Biochemist: A helical histidine of phosphoglycolate phosphatase from Myxococcales lies in the middle of this nanobody's site.

The target is: MGAMRPTVLLFDIDGTLVTTGGAGRRSMELAFQQLHGRPDACDSFKMSGMTDRAIVRKGLHAIGAEDSEAAIDALIAAYVAHLTQEVHRVDEQNYRVFPGMREAVREARSRAGFAVGLGTGNVREGARVKLERVSIYDQFDFGGFGCDNEDRVELIRCGAKAGAARLGLPMEECRVVIIGDTPKDVHAARGIGAECIGVGTGSYTPEVLMEAGATVAFPDFTHRDALAVLLGGR

The starting binder is: QVQLVESGGGLVQSGDSLRLSCTASGRTGSFLLMGWYRQAPGKRRELVADIIIDGSAVYADSVKGRFTISRDNTKDTVYLQMNSLKPEDTAVYYCNAFSDEEQRAYWGKGTQVTVSS

The two are predicted to dock like this:
Amino acid sequence: MGAMRPTVLLFDIDGTLVTTGGAGRRSMELAFQQLHGRPDACDSFKMSGMTDRAIVRKGLHAIGAEDSEAAIDALIAAYVAHLTQEVHRVDEQNYRVFPGMREAVREARSRAGFAVGLGTGNVREGARVKLERVSIYDQFDFGGFGCDNEDRVELIRCGAKAGAARLGLPMEECRVVIIGDTPKDVHAARGIGAECIGVGTGSYTPEVLMEAGATVAFPDFTHRDALAVLLGGR
Amino acid sequence: QVQLVESGGGLVQSGDSLRLSCTASGRTGSFLLMGWYRQAPGKRRELVADIIIDGSAVYADSVKGRFTISRDNTKDTVYLQMNSLKPEDTAVYYCNAFSDEEQRAYWGKGTQVTVSS
């Protein structure tokens, strides 16, 4: 047994790995239009860092509709159906992997003792649709997804356990790192005893993410120290 | 200008309970995160508990099962119910609140909790 800890990395999608040029929000608007005639259902709150089920539940509450599990499931299905089309209606210049992220994922995957996965509020099929558009979905062997739990703390716990299992270890024996762009990523990481690397590629600056409690934060993954911290910090 | 005002600290004996509260004033919107940190002499400030606006709470391992965090979003107030207090819980307890709309954190000035054996 060496002194190094096996490492599980969980990357968020929106604002961390990729920008979808608004495809996610448009697809949510289209789903609410289709099922409730209310494309404005989610206008009164920020979606950043929310799980898909939480967004749909809050949208239903905002329009005064029932939030039964069946109603939520129907909206999620409609959302994914629209998302499948909407990701292809965004020009390539507005739909991209953030700088440094392809290299970070590749380098981490090349390291013995690293498990590289997703920690995201997206439902599994939504994550696939978003990441296949930029040809990186196949780089992630496991994840915690919005369909696993509406609570982000619990969904990243699921992802962390899945990654640890791929390393043949209990999660408690692994270094777990959440890479995210929102204070909700920070909160979730702390809820499972994980490190959080904040990235300024979403709606929050590195300084604000540090104020929210991130372990460390960078403007993006081209920063000279970001890869070193990701890979174990020396 | 937002100010966080803590109350409920004091000197108690081991095994006692205290309830801390922290109210935000200054006409701000809702806070995404509200929580409590503590700092004992010679130690770094550490998270005790925090709670997101939707009610999801997290706790430091050292306080799980003994402390309960809650919030009242209509009053912009966060509470920490501290049961079964131990001398190791002695610290200055700081309220913290993060406003998503203003994209900044606020800190209280702290309230002393002292637990004698």

How do they meet?

Structural biologist: All structures and binding effects here are computed estimates, not measurements. Numbering runs sequentially along each chain, without an antibody scheme. Binder L33, D50, I52 and V58 surround that histidine, H187. Binder Y37 and D50 hold target R190, while CDR3 covers target Y204, V208 and E211.

Biochemist: Binder S56 in CDR2 hydrogen-bonds to target D151 and H187. What does S56->D do?

Structural biologist: It enhances predicted binding and becomes the baseline, the design that further edits build on. The bond to target D151 gives way to neighbouring negative charges, so the contacts don't explain the gain.

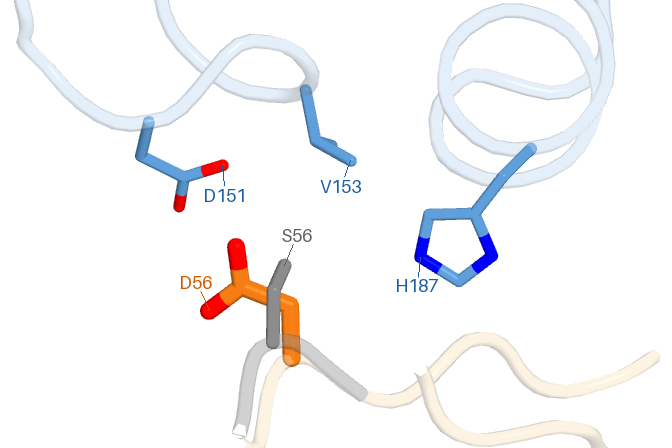
S56->D, with the old side chain gray, the new one orange, and target D151, V153 and H187 blue. The close-ups each come from a single predicted structure, whose polar contacts are dashed; the description keeps to bonds found in a majority of the models.

Biochemist: R104 in CDR3 only grazes target E211. Does R104->V make a better or worse binder?

Structural biologist: A far worse one, as modelled, with no reliable placement. Perhaps arginine supports the loop or complements the nearby acid.

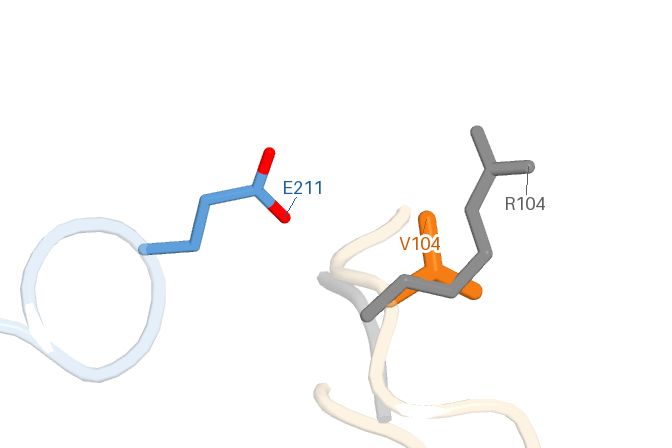
R104->V beside target E211.

Biochemist: L33 in CDR1 contacts target H187, and F98 in CDR3 meets target P183, V208 and A212. Does L33->F + F98->L undermine the baseline?

Structural biologist: Yes, predicted binding falls sharply, and the pose is uncertain. Leucine may underfill that hydrophobic patch, but this mutant doesn't separate the edits.

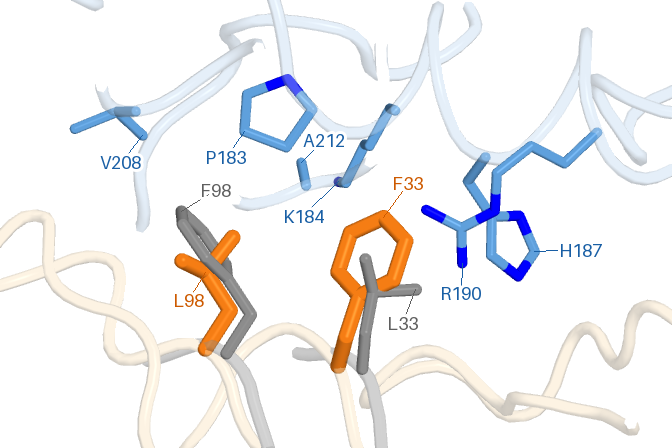
L33->F + F98->L among target P183, H187, V208 and A212.

Biochemist: L32 in CDR1 rests against target P183 and K184, while I51 in CDR2 hardly reaches target H187. Explain what L32->M + I51->L does.

Structural biologist: It greatly impairs predicted binding, leaving no trustworthy pose. Both edits stay hydrophobic, so shape may matter at one position or both.

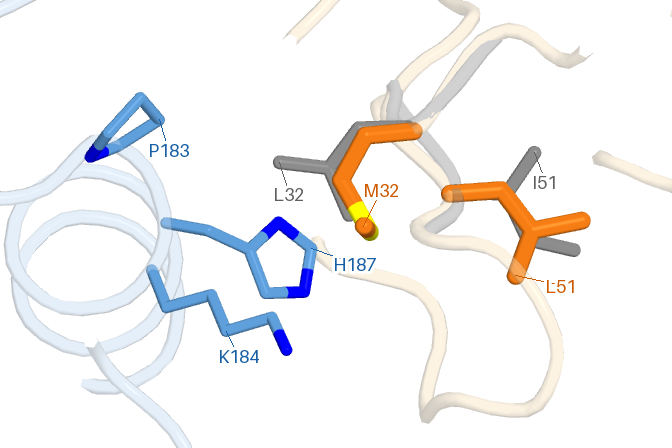
L32->M + I51->L laid onto the earlier pose, near target P183, K184 and H187.

Biochemist: Binder D56 sits near target D151, and V58 in CDR2 covers target H187, R190 and G191. Is D56->T + V58->N better or worse?

Structural biologist: Far worse in the prediction, with no settled orientation. Asparagine may be too polar to replace valine's packing, though losing the aspartate could also matter.

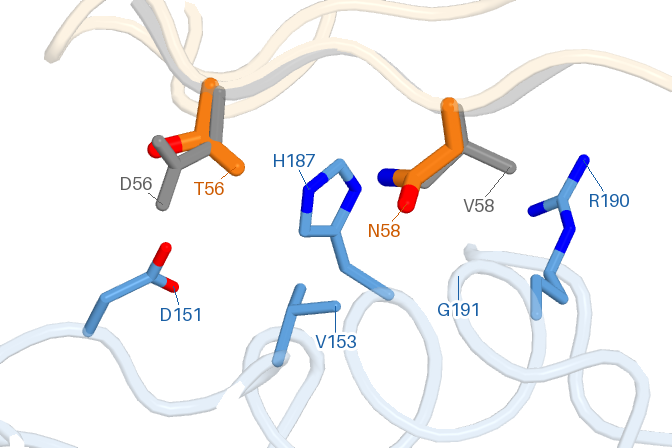
D56->T + V58->N laid onto the earlier pose, near target D151, H187, R190 and G191.

Biochemist: I52 in CDR2 touches target K184 and H187. Q103 in CDR3 bonds to target S203's backbone and contacts Y204 and V208. Does I52->R + Q103->D undermine that?

Structural biologist: Yes, severely in the model, which cannot place the binder confidently. Arginine might repel target K184, and aspartate may be too short for glutamine's contacts.

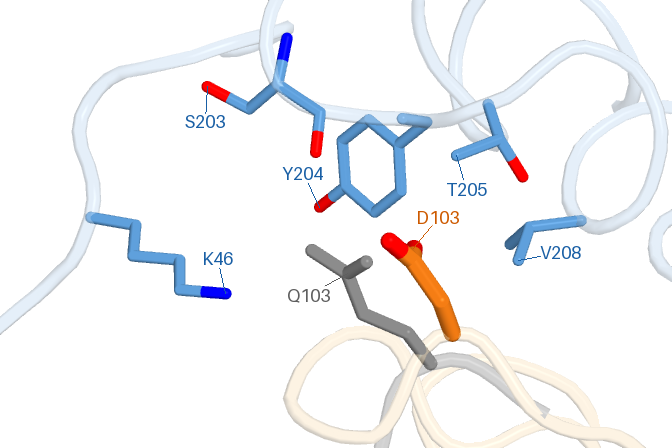
Q103->D laid onto the earlier pose, near target S203, Y204 and V208.

Biochemist: Binder L33 leans on target H187. What does L33->M do?

Structural biologist: It enhances predicted binding and joins the baseline. Methionine keeps target H187 and also reaches A212, probably because its longer, flexible chain can span them.

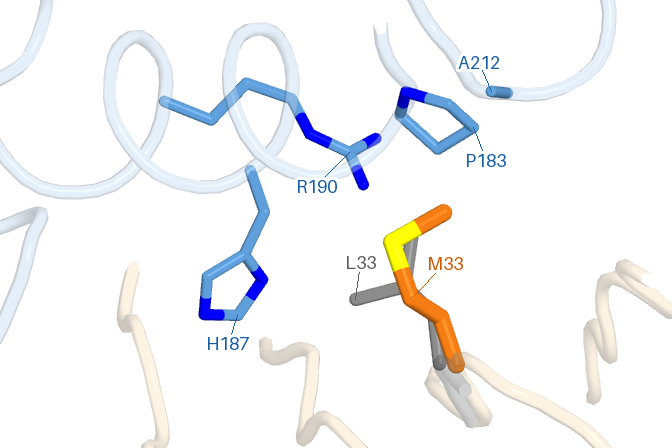
L33->M with target H187 and A212.

Biochemist: Binder I51 skims target H187, and binder V58 contacts target H187 and G191. Is I51->F + V58->I better or worse?

Structural biologist: Better, as modelled, and both carry forward. F51 stays peripheral, while I58 touches target V153, H187, R190 and G191. Binder D54 gains a salt bridge to target K58, and binder D56 loses a backbone hydrogen bond with target H187. Fuller packing by isoleucine is a plausible reason, but neither edit is isolated.

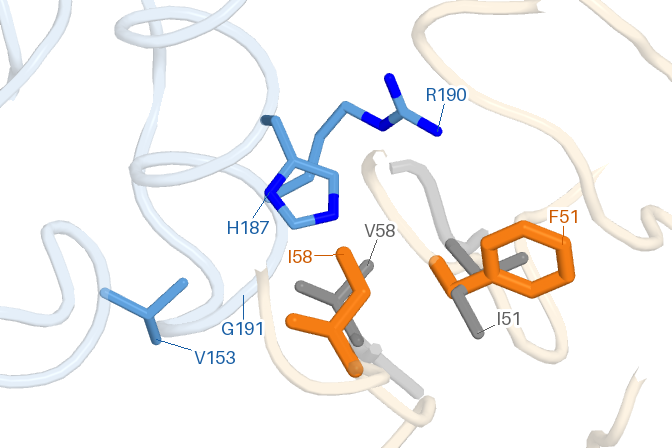
I51->F + V58->I with target V153, H187, R190 and G191.

Biochemist: I58 fills that patch, while D100 in CDR3 pairs with target K46 and hydrogen-bonds to Y204. Does I58->M + D100->S undermine the baseline?

Structural biologist: Yes, the predicted loss is large, with no dependable pose. Giving up either the branched side chain or the salt bridge could be responsible.

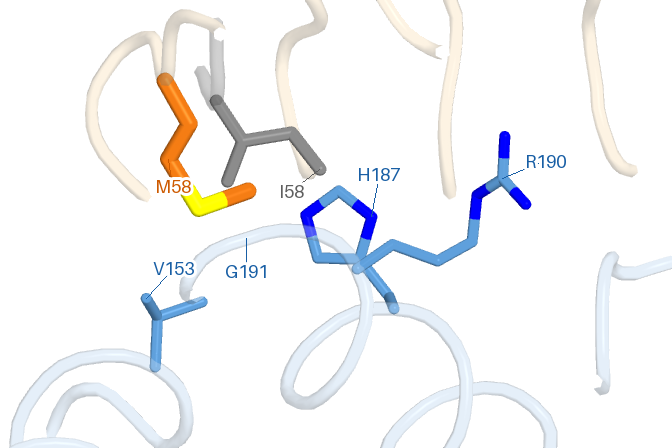
I58->M with target V153, H187, R190 and G191.

Biochemist: D54 in CDR2 pairs with target K58, and binder F98 covers target P183, V208 and A212. What does D54->P + F98->L do?

Structural biologist: It greatly impairs predicted binding, and placement is unresolved. Both mutants containing F98->L fare badly, which casts suspicion on it, but proline also removes a charge and constrains the backbone.

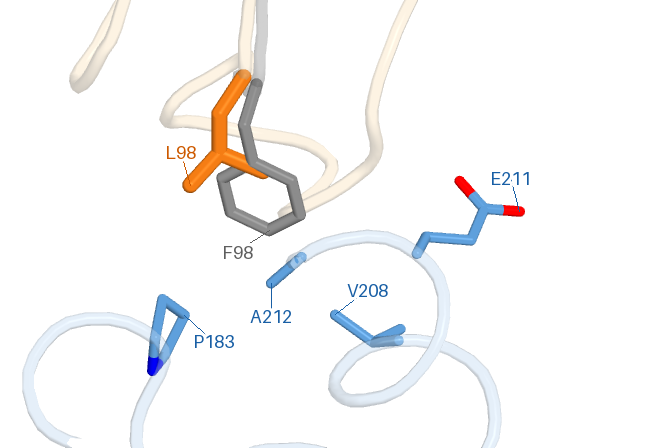
F98->L laid onto the earlier pose, near target P183, V208 and A212.

Biochemist: Binder I52 lies against target K184 and H187. Is I52->E better or worse?

Structural biologist: Far worse, by prediction. Glutamate keeps both contacts and adds a salt bridge to target K184. Presumably that doesn't repay the cost of stripping water from a charged group.

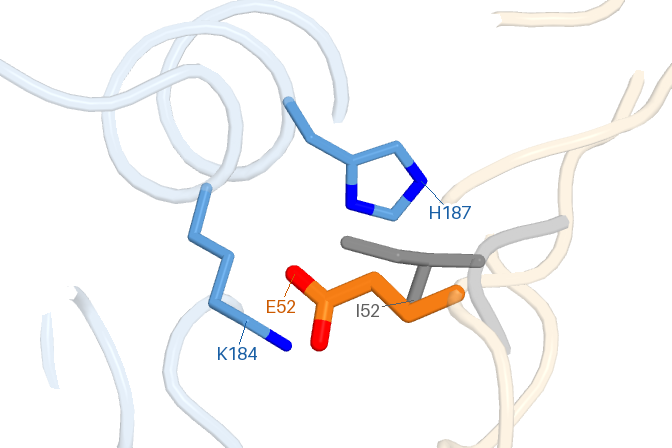
I52->E beside target K184 and H187.

Biochemist: Binder M33 spans target H187 and A212. Does M33->F undermine that?

Structural biologist: No, predicted binding keeps pace, and the baseline retains methionine. Phenylalanine keeps both contacts and adds target R190. Elsewhere, binder D50 gains a hydrogen bond and Q103 loses one. The ring seems tolerated, which further implicates F98->L in the earlier pair, although the background differs.

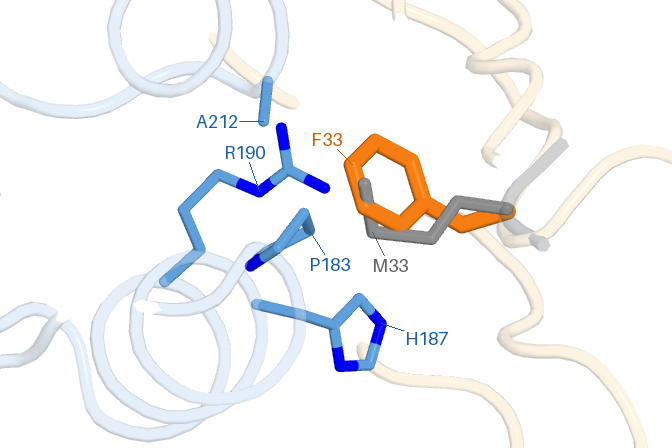
M33->F with target H187, R190 and A212.

Biochemist: Binder F51 brushes target H187, and binder Q103 meets target S203, Y204 and V208. What does F51->I + Q103->E do?

Structural biologist: It strongly impairs predicted binding. Glutamate trades the S203 hydrogen bond for a salt bridge to target K46. I51 stays peripheral, but binder I52 loses target K184 and binder D54 loses target K58. F51 may brace CDR2, or position 103 may suit acids poorly.

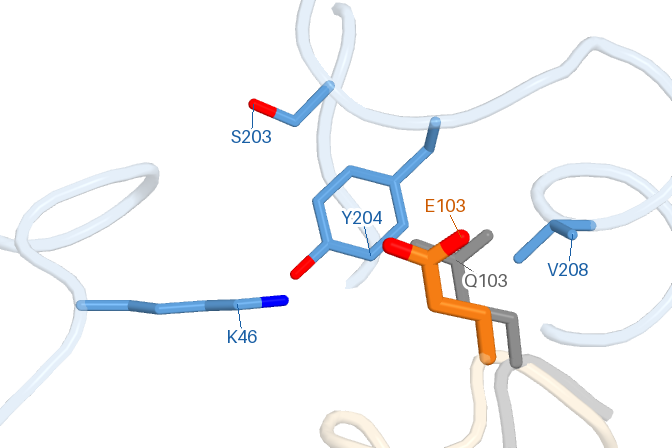
Q103->E with target K46, S203, Y204 and V208.

Biochemist: Binder L32 now contacts target P183. Is L32->F better or worse?

Structural biologist: Far worse, as computed. The ring adds target K184, but binder D54 loses its salt bridge. The extra bulk may displace the neighbouring loop.

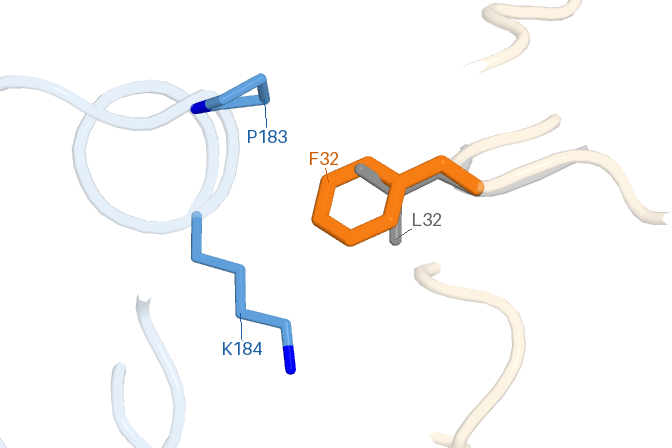
L32->F beside target P183 and K184.

Biochemist: Binder Q103 still meets target S203, Y204 and V208, and A105 in CDR3 touches target E211, with a backbone hydrogen bond. Does Q103->V + A105->H undermine the baseline?

Structural biologist: No, it builds on it in the prediction, and both edits stay. Valine contacts target E207, V208 and E211, while histidine bonds to E211's backbone. Binder D50 and I53 gain backbone hydrogen bonds with target H187 and K184, respectively. Binder D100 loses its bonds to target K46 and Y204, and binder F98 leaves target P183. The binder seems to settle onto the helices, though neither edit can take sole credit.

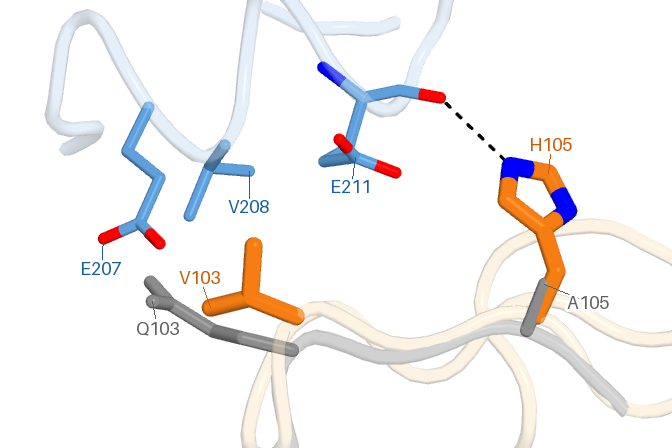
Q103->V + A105->H near target E207, V208 and E211, with the old binder laid onto the new pose.

Biochemist: Which design comes out best overall?

Structural biologist: The one carrying L33->M + I51->F + S56->D + V58->I + Q103->V + A105->H. It is predicted to bind far better than the start, with a confidently modelled interface.

Its sequence is: QVQLVESGGGLVQSGDSLRLSCTASGRTGSFLMMGWYRQAPGKRRELVADFIIDGDAIYADSVKGRFTISRDNTKDTVYLQMNSLKPEDTAVYYCNAFSDEEVRHYWGKGTQVTVSS

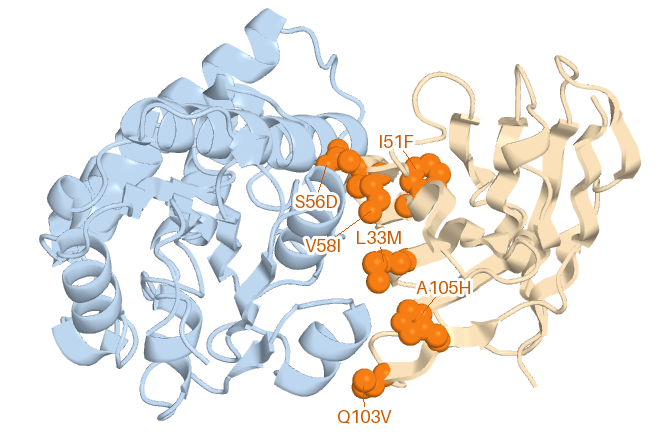
The final complex, with the target pale blue, the binder pale orange and the changed side chains as orange spheres.

Biochemist: So what does this target want from a binder?

Structural biologist: The predictions favor well-fitted hydrophobic side chains around target P183, H187 and A212: leucine at binder position 32, methionine or phenylalanine at 33, isoleucine at 52 and 58, and probably phenylalanine at 98. Binder Y37 and D50 anchor target R190, though neither is varied. F51 is favored together with I58, and V103 together with H105, that pair lying near target E211. Aspartate at 56 is favored without a clear reason.

They disfavor charge at binder position 52, an aromatic ring at 32, valine at 104 and possibly acids at 103. Keeping binder D54 paired with target K58 looks useful, but the salt bridges introduced at 52 and 103 both come with much weaker predicted binding.